Q: The target is a DUF3052 domain-containing protein: MAGYSGTPLVQKLGIKPGHRIATVSEPPSFDKALGALPEGAAFVGSTAKNVDVVVAFETDAKQFQKHLPGLASRIKQDGMIWIAWPKKASGVQTDLTEDPIRNFALKLGLVDIKVCAIDETWSGLKLVIRKENRAKAAKK

The starting antibody Fv, numbered sequentially along each chain, is: VH: EVQLQQSGPELVKPGASVKISCKASGYTFTDYIMHWVKQSHGKSLEWVGYTDAFLEKIGYNQKFKSKATLTLDNSSRTAYMELRSLTSEDSAVYYCVREDSEKSSGGLDYWGQGTTLTVSS VL: DIKMTQSPSSMYASLGERVTITCKASQGIYNKLSWFQQKPGKSPKTLIYRASNLLDGVPSRFSGSGSGQDYSLTISSLEYEDMGIYYCLQYYSKPWTFGAGTKLELK

Predicted complex (target, then binder):
């Protein structure tokens, strides 16, 4: 049962029509889990700017902290970053869990919104730019 | 205009090392991923690895992990590939190639001119 | 590693002819496939990414199609400048792997 019988992953991640989506270090199975994109939504390169949705897969806390500022600089002011980390049950070695991700994101002026399962291996935490930190009309 | 200018041809002896450079111009170096590709005998293409100057990530094809070292210098906008312990099997043309930020992964939009490496016994 | 099997390895074709070159992946690659053209003594030039999308400046006589494991590059009406070697590349799973190439020669 590759697909979960509930809400499609695209919907869980908040991917909407016309969204520009960047993925970083995604496992090969991510495309299967994600399925068809809404009309006008498209994948862009991992280094693209003004992105609506970033999905970044991380297994190492130091690397995550190194990457997150750059990821935050690439999203739209109303965009989102999903940080995916391995579930404990997956057996994948990691020093990441939800709390370290949240705590570091808060230091950068991001805020966590929700958690979801991406697949049997990965959990995701949704991060957005705090409202008070958003630039009026994207300046960059 | 985007350009990737690679260092000139190299003729070296077995066991030596060589460092191939790829100087980028016409774009913001840290905004794009750089890939390296080996072409043997004017035909066979192999992906060596990549550097991401912004995320400070480097990835290798496992086949080349003991042979190649990829580095970069943001101040000179130059990517480097060092090949070590050279043998005749390393004789090839090596390319750097930029990954387009807007066309998703696999949109390798600009190729360097290639660097011919000849390892002479 | 995902193996890319390109067919044919070489072919002759006449000007104006429709030419089709194929790539078969050893597993599904979800359209994460690019096509390249290499003329003698030159660097490769990317034609197509994501199976069917032409890069800017690539003539419209080139098209790509396919899904799953099976992909094709088509030249609708062959021109003299199209001679060279064509390669596919999968970028679905690392290491990224190329097909062995198809040499296209004028009849």
């Amino acid at each position: 049962m590759a697909g979960y019988s509930g809400t499609p992953l695209v919907q869980k991640l908040g991917i909407k029509p016309g969204h520009r989506i960047a993925t970083v270090s995604e496992p090969p199975s991510f495309d299967k889990a994600l399925g068809a994109l809404p009309e006008g939504a498209a994948f862009v390169g991992s280094t693209a700017k003004n992105v609506d949705v970033v999905v970044a897969f991380e297994t190492d806390a130091k690397q995550f902290q190194k990457h997150l500022p750059g990821l935050a600089s690439r999203i739209k002011q109303d965009g989102m970053i999903w940080i995916a980390w391995p579930k404990k049950a997956s057996g994948v070695q990691t020093d990441l869990t939800e709390d370290p991700i949240r705590n570091f994101a808060l230091k950068l002026g991001l805020v966590d919104i929700k958690v979801c399962a991406i697949d049997e291996t990965w959990s995701g935490l949704k991060l957005v730019i705090r409202k008070e930190n958003r630039a009026k009309a994207a300046k960059k | 205009e985007v350009q990737l200018q690679q260092s000139g041809p190299e003729l070296v002896k077995p066991g030596a090392s060589v460092k191939i450079s790829c100087k980028a111009s016409g774009y913001t170096f840290t905004d794009y991923i750089m890939h390296w590709v080996k072409q043997s005998h004017g035909k066979s293409l192999e992906w060596v690895g990549y550097t991401d100057a912004f995320l400070e990530k480097i990835g290798y094809n496992q086949k080349f992990k003991s042979k190649a070292t990829l580095t970069l210098d943001n101040s000179s906008r130059t990517a480097y590939m060092e090949l070590r312990s050279l043998t005749s099997e390393d004789s090839a043309v090596y390319y750097c190639v930029r990954e387009d930020s807007e066309k998703s992964s696999g949109g390798l939009d600009y190729w360097g001119q290639g660097t011919t490496l000849t390892v002479s016994s | 590693d995902i193996k890319m099997t390109q067919s044919p390895s070489s072919m002759y074709a006449s000007l104006g002819e429709r030419v089709t070159i194929t790539c078969k992946a050893s597993q599904g690659i979800y359209n994460k496939l690019s096509w390249f053209q290499q003329k003698p003594g030159k660097s490769p030039k990317t034609l197509i990414y994501r199976a069917s999308n032409l890069l800017d400046g690539v003539p419209s006589r080139f098209s790509g199609s396919g899904s799953g494991q099976d992909y094709s590059l088509t030249i609708s009406s062959l021109e003299y400048e199209d001679m060279g070697i064509y390669y596919c590349l999968q970028y679905y799973s690392k290491p990224w792997t190329f097909g062995a190439g198809t040499k296209l020669e004028l009849k």

A: All structures and binding outcomes here are computational estimates, and none has been measured.

Q: How does VH D52G alter the interaction with the target?

A: The starting design has no reliable placement on the target, so D52's contacts are unknown. The predicted interaction is diminished. The variant cannot be placed either, so contacts offer no explanation, and D52 stays.

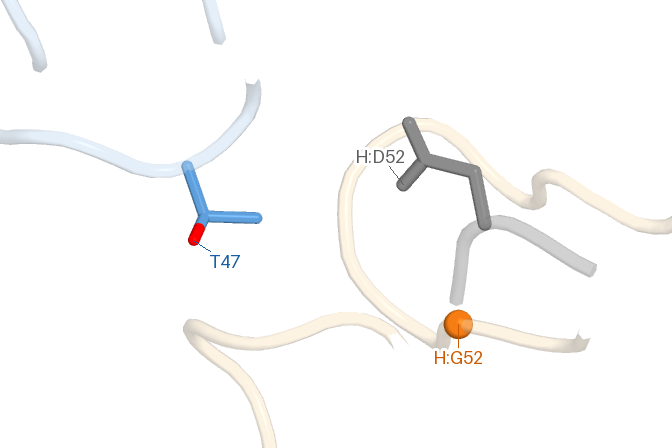
VH D52G near target T47, with the old side chain in gray, the new residue in orange and the target in blue. Throughout, dashed lines are the polar contacts of just the one model drawn; the discussion ignores those that don't recur across predictions.

Q: VH E99R+S101D+S105P with VL K94R: good idea or bad idea for binding?

A: The old contacts are again unknown. Good idea: predicted affinity rises, and this becomes the working design. VH D101 pairs backbone to backbone with target G45, lies against G45 and T47, and hydrogen-bonds to T47 and the backbones of S46 and T47. VH P105 rests on target V44, VH R99 grazes target S46, and VL R94 finds no lasting partner. CDR-H3 seems to anchor on this target loop, though no single change can take the credit.

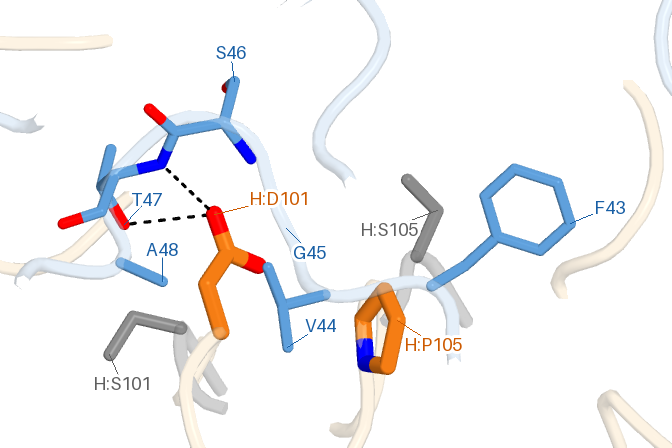
VH S101D+S105P beside target F43 through A48.

Q: Is complex formation favoured or disfavoured by VH D31N+Y32F+I33V+F54I?

A: VH D31 makes a backbone hydrogen bond to target T47 and a salt bridge with K49. VH Y32 brushes target T47, VH I33 packs against it, and VH F54 lies on target G70 and R74. Formation is predicted to be strongly disfavoured, so the changes are dropped. No dependable pose remains, perhaps because charge pairing and packing suffer together.

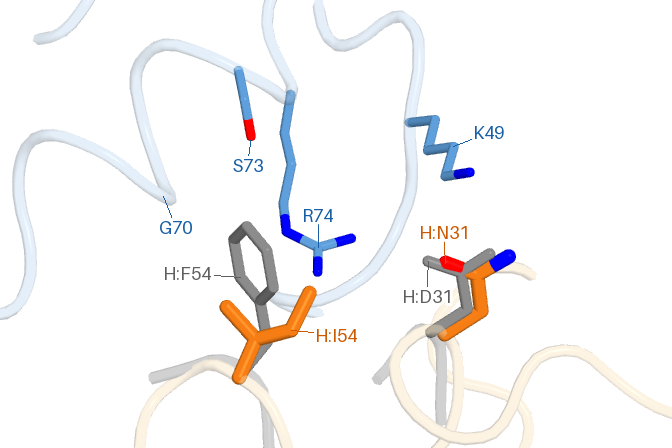
VH D31N+F54I overlaid on the earlier pose, with target K49, G70, S73 and R74.

Q: How would binding shift if the binder took on VH D31G+F54L+D101T+P105Q?

A: The old residues meet, respectively, target T47 and K49, G70 and R74, G45 through T47, and V44. Binding is expected to weaken greatly, and the working design stands. The variant has no settled position, plausibly because several anchors are disturbed at once.

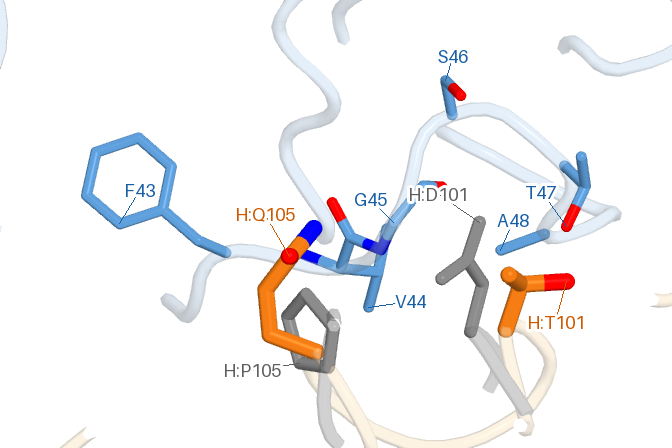
VH D101T+P105Q overlaid on the earlier pose, with target F43 through A48.

Q: What does VH F54D alone do to the interaction?

A: F54 sits against target G70 and R74, on a helix. The modelled interaction is sharply diminished, so F54 stays. Aspartate could in principle pair with arginine, but no credible pose emerges, suggesting that this patch needs a broad nonpolar surface more than an opposite charge.

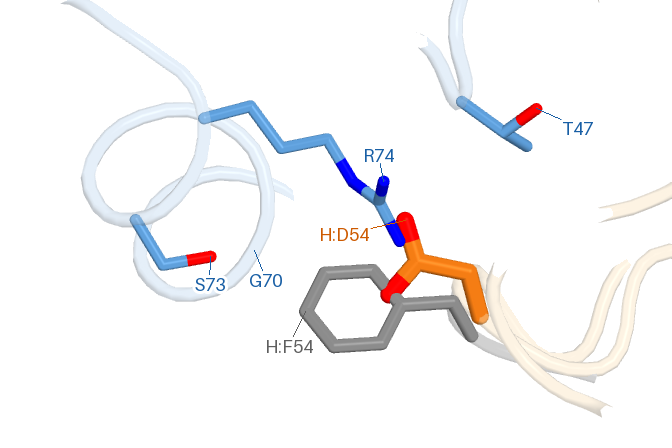
VH F54D overlaid on the earlier pose, with target T47, G70, S73 and R74.

Q: Is VH D31N by itself a good idea or a bad one?

A: VH D31 hydrogen-bonds through its backbone to target T47 and pairs with target K49. Bad idea: predicted binding drops steeply, and the aspartate is kept. The binder's placement becomes uncertain. Asparagine is similar in size but neutral, so the lost negative charge is the likely cause.

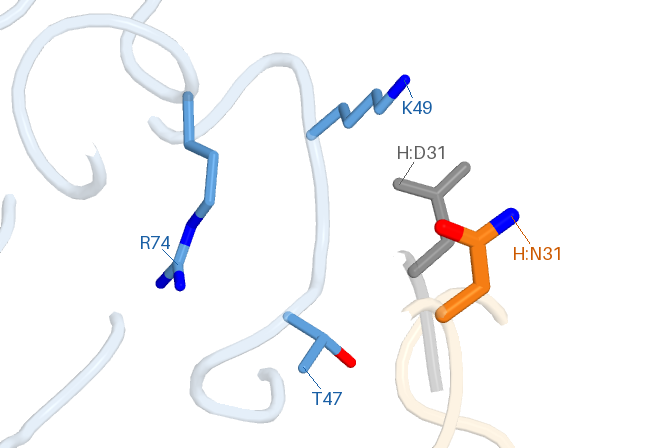
VH D31N with target T47, K49 and R74.

Q: Does VH D101S+E102L favour or disfavour the complex?

A: VH D101 holds target G45 through T47. VH E102 forms a salt bridge with target R20, packs against A48 and hydrogen-bonds to the K49 backbone. The complex is heavily disfavoured in the prediction, and both changes are discarded. No clear pose survives. Losing both carboxylates probably undoes this polar network, though their separate shares are unknown.

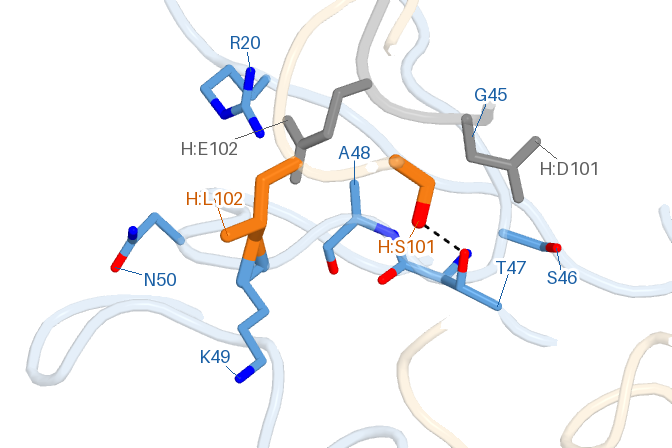
VH D101S+E102L with target R20 and G45 through N50.

Q: How would binding shift with VH P105G?

A: P105 leans on target V44. Binding is predicted to weaken, so proline remains. The variant's contacts cannot be assigned, but glycine offers no side chain for packing and may leave the loop too flexible.

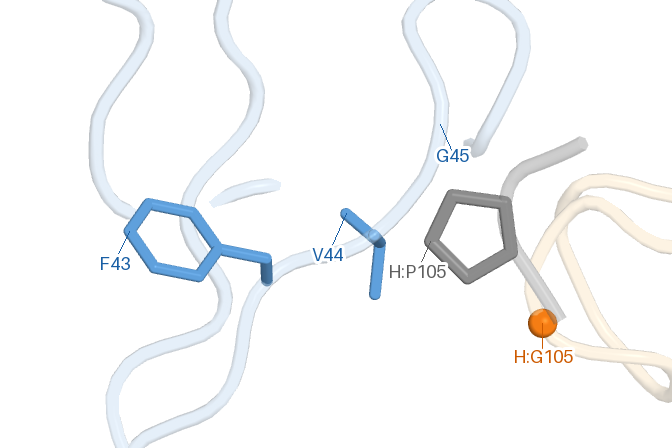
VH P105G overlaid on the earlier pose, with target F43, V44 and G45.

Q: How does VH G107L alter the interaction?

A: G107, in CDR-H3, has no consistent contact with the target. The predicted interaction is greatly enhanced, making this the working design. L107 has no regular partner either, although VH F54 gains packing against target T47. Direct contacts at position 107 do not explain the gain; leucine may steady the loop in a suitable shape.

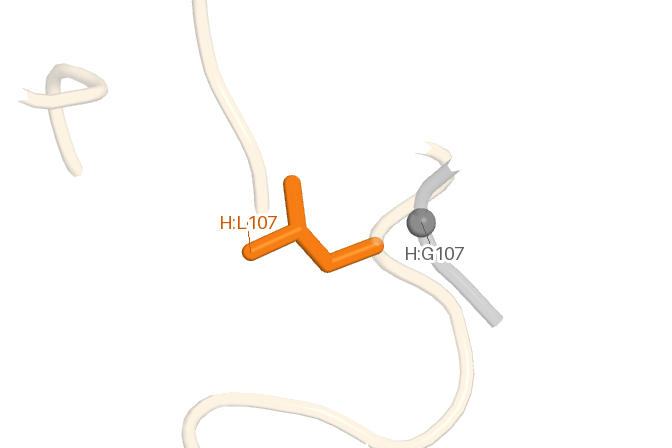
VH G107L, with no target residue close enough to draw.

Q: VH T30E: good idea or bad?

A: T30 only skims target T47 and R74. Neither, really: predicted binding holds about steady, and threonine stays. E30 just reaches target R74 without forming a salt bridge, so it may be too peripheral to matter.

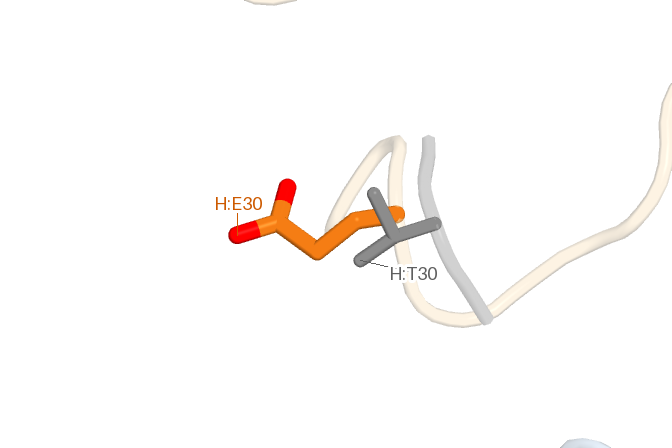
VH T30E, with no target residue near enough to be shown.

Q: Is complex formation favoured or disfavoured by VH D31Q+R99T+D101F with VL K32I?

A: VH D31 now pairs with both target K49 and R74, besides bonding to T47. VH R99 grazes target S46, VH D101 engages target G45 through A48, and VL K32 forms a salt bridge with the target's own D31. Formation is computed to be strongly disfavoured, and the working design is unchanged. The variant cannot be positioned reliably, probably because it gives up several salt bridges and puts a bulky ring into a polar site.

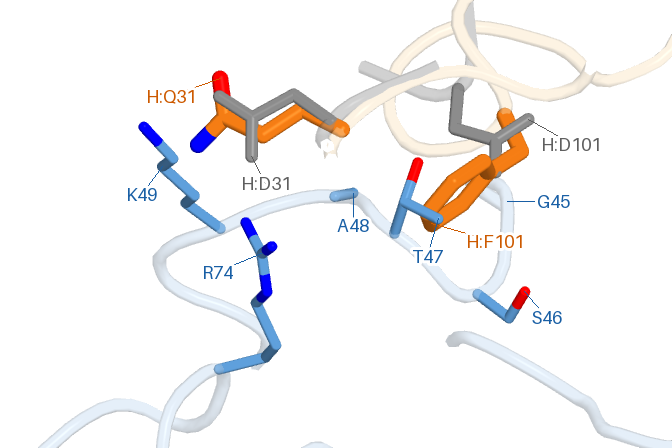
VH D31Q+D101F overlaid on the earlier pose, with target G45 through K49 and R74.

Q: How would binding shift if the binder took on VH F54M?

A: F54 now packs against target T47, G70 and R74. Binding is expected to weaken greatly, so phenylalanine is retained. M54 still meets G70 and R74 but loses T47, and neighbouring VH L55 loses its packing on target V24. A flexible hydrophobic chain apparently cannot stand in for the flat ring.

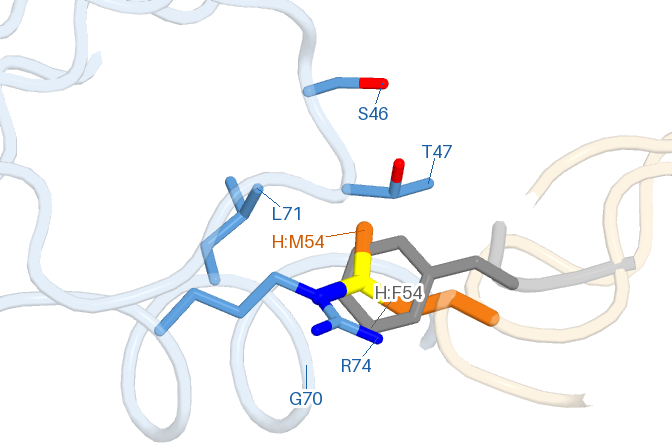
VH F54M with target S46, T47, G70, L71 and R74.

Q: What does VH K57L with VL Y92S do to the interaction?

A: VH K57 hydrogen-bonds to target S25 and rests on H67, while VL Y92 hydrogen-bonds to the backbone of target P28. The modelled interaction is enhanced, and both changes join the working design. VH L57 lightly contacts target V24, S25 and H67. VL S92 hydrogen-bonds to target D31, which VL K32 now also packs against. The smaller serine may let VL fit more closely, but neither change is assessed alone.

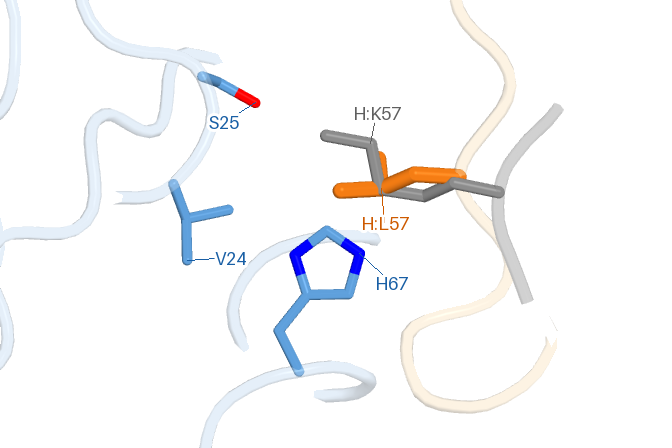
VH K57L with target V24, S25 and H67.

Q: VH P105A with VL R50N: good idea or bad?

A: VH P105 sits on target F43 and V44, and VL R50 brushes target A42 and F43. Neither: predicted binding stays about level, and the changes are not adopted. VH A105 only skims target F43 through G45, and VL N50 has no stable contact. However, VH D52 gains a hydrogen bond to target S46, and VH S104 pairs backbones with target G45, which may offset the lost packing.

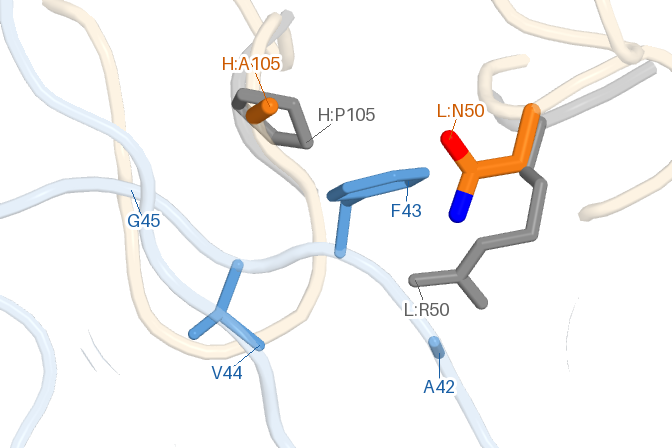
VH P105A and VL R50N with target A42 through G45.

Q: Which design comes out best overall?

A: The one carrying VH K57L+E99R+S101D+S105P+G107L and VL Y92S+K94R. It has a confidently modelled interface and is predicted to bind far better than the start.

Its sequence is: VH: EVQLQQSGPELVKPGASVKISCKASGYTFTDYIMHWVKQSHGKSLEWVGYTDAFLELIGYNQKFKSKATLTLDNSSRTAYMELRSLTSEDSAVYYCVRRDDEKSPGLLDYWGQGTTLTVSS VL: DIKMTQSPSSMYASLGERVTITCKASQGIYNKLSWFQQKPGKSPKTLIYRASNLLDGVPSRFSGSGSGQDYSLTISSLEYEDMGIYYCLQYSSRPWTFGAGTKLELK

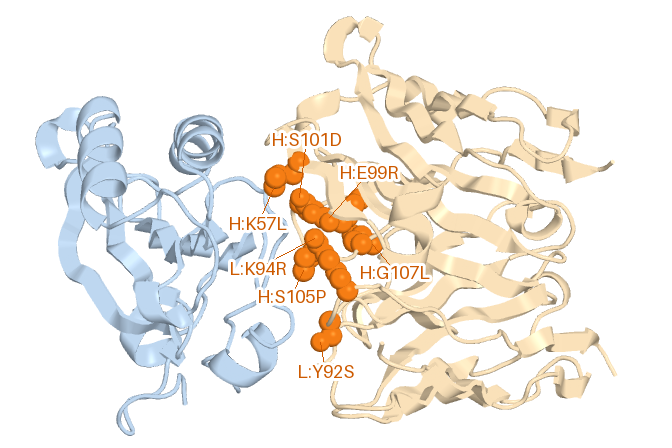
The whole final complex, with the target pale blue, the binder pale orange and side chains that differ from the start as orange spheres.

Q: What does this target want from a binder?

A: The predictions favour acidic side chains around the target's G45 to K49 loop and nearby basic residues: VH D31 for target K49 and R74, VH D101 for hydrogen bonds to the loop, and VH E102 for target R20. They also favour an aromatic ring at VH 54, spanning target T47, G70 and R74, and leucine over glycine at VH 107, possibly for loop shape. Single changes support VH D31, F54 and L107 most strongly. VH 105 appears to suit a compact side chain beside target F43 and V44.

Further modelled contacts, not examined singly, place VH I33 on target T47, VH L55 on target V24, H67 and L71, VH E56 against target K66, and VL Y30, K32 and S92 around target D31.

The predictions argue against neutralising the acidic anchors, replacing VH F54 with a charged or flexible side chain, and putting glycine at VH 52 or 105.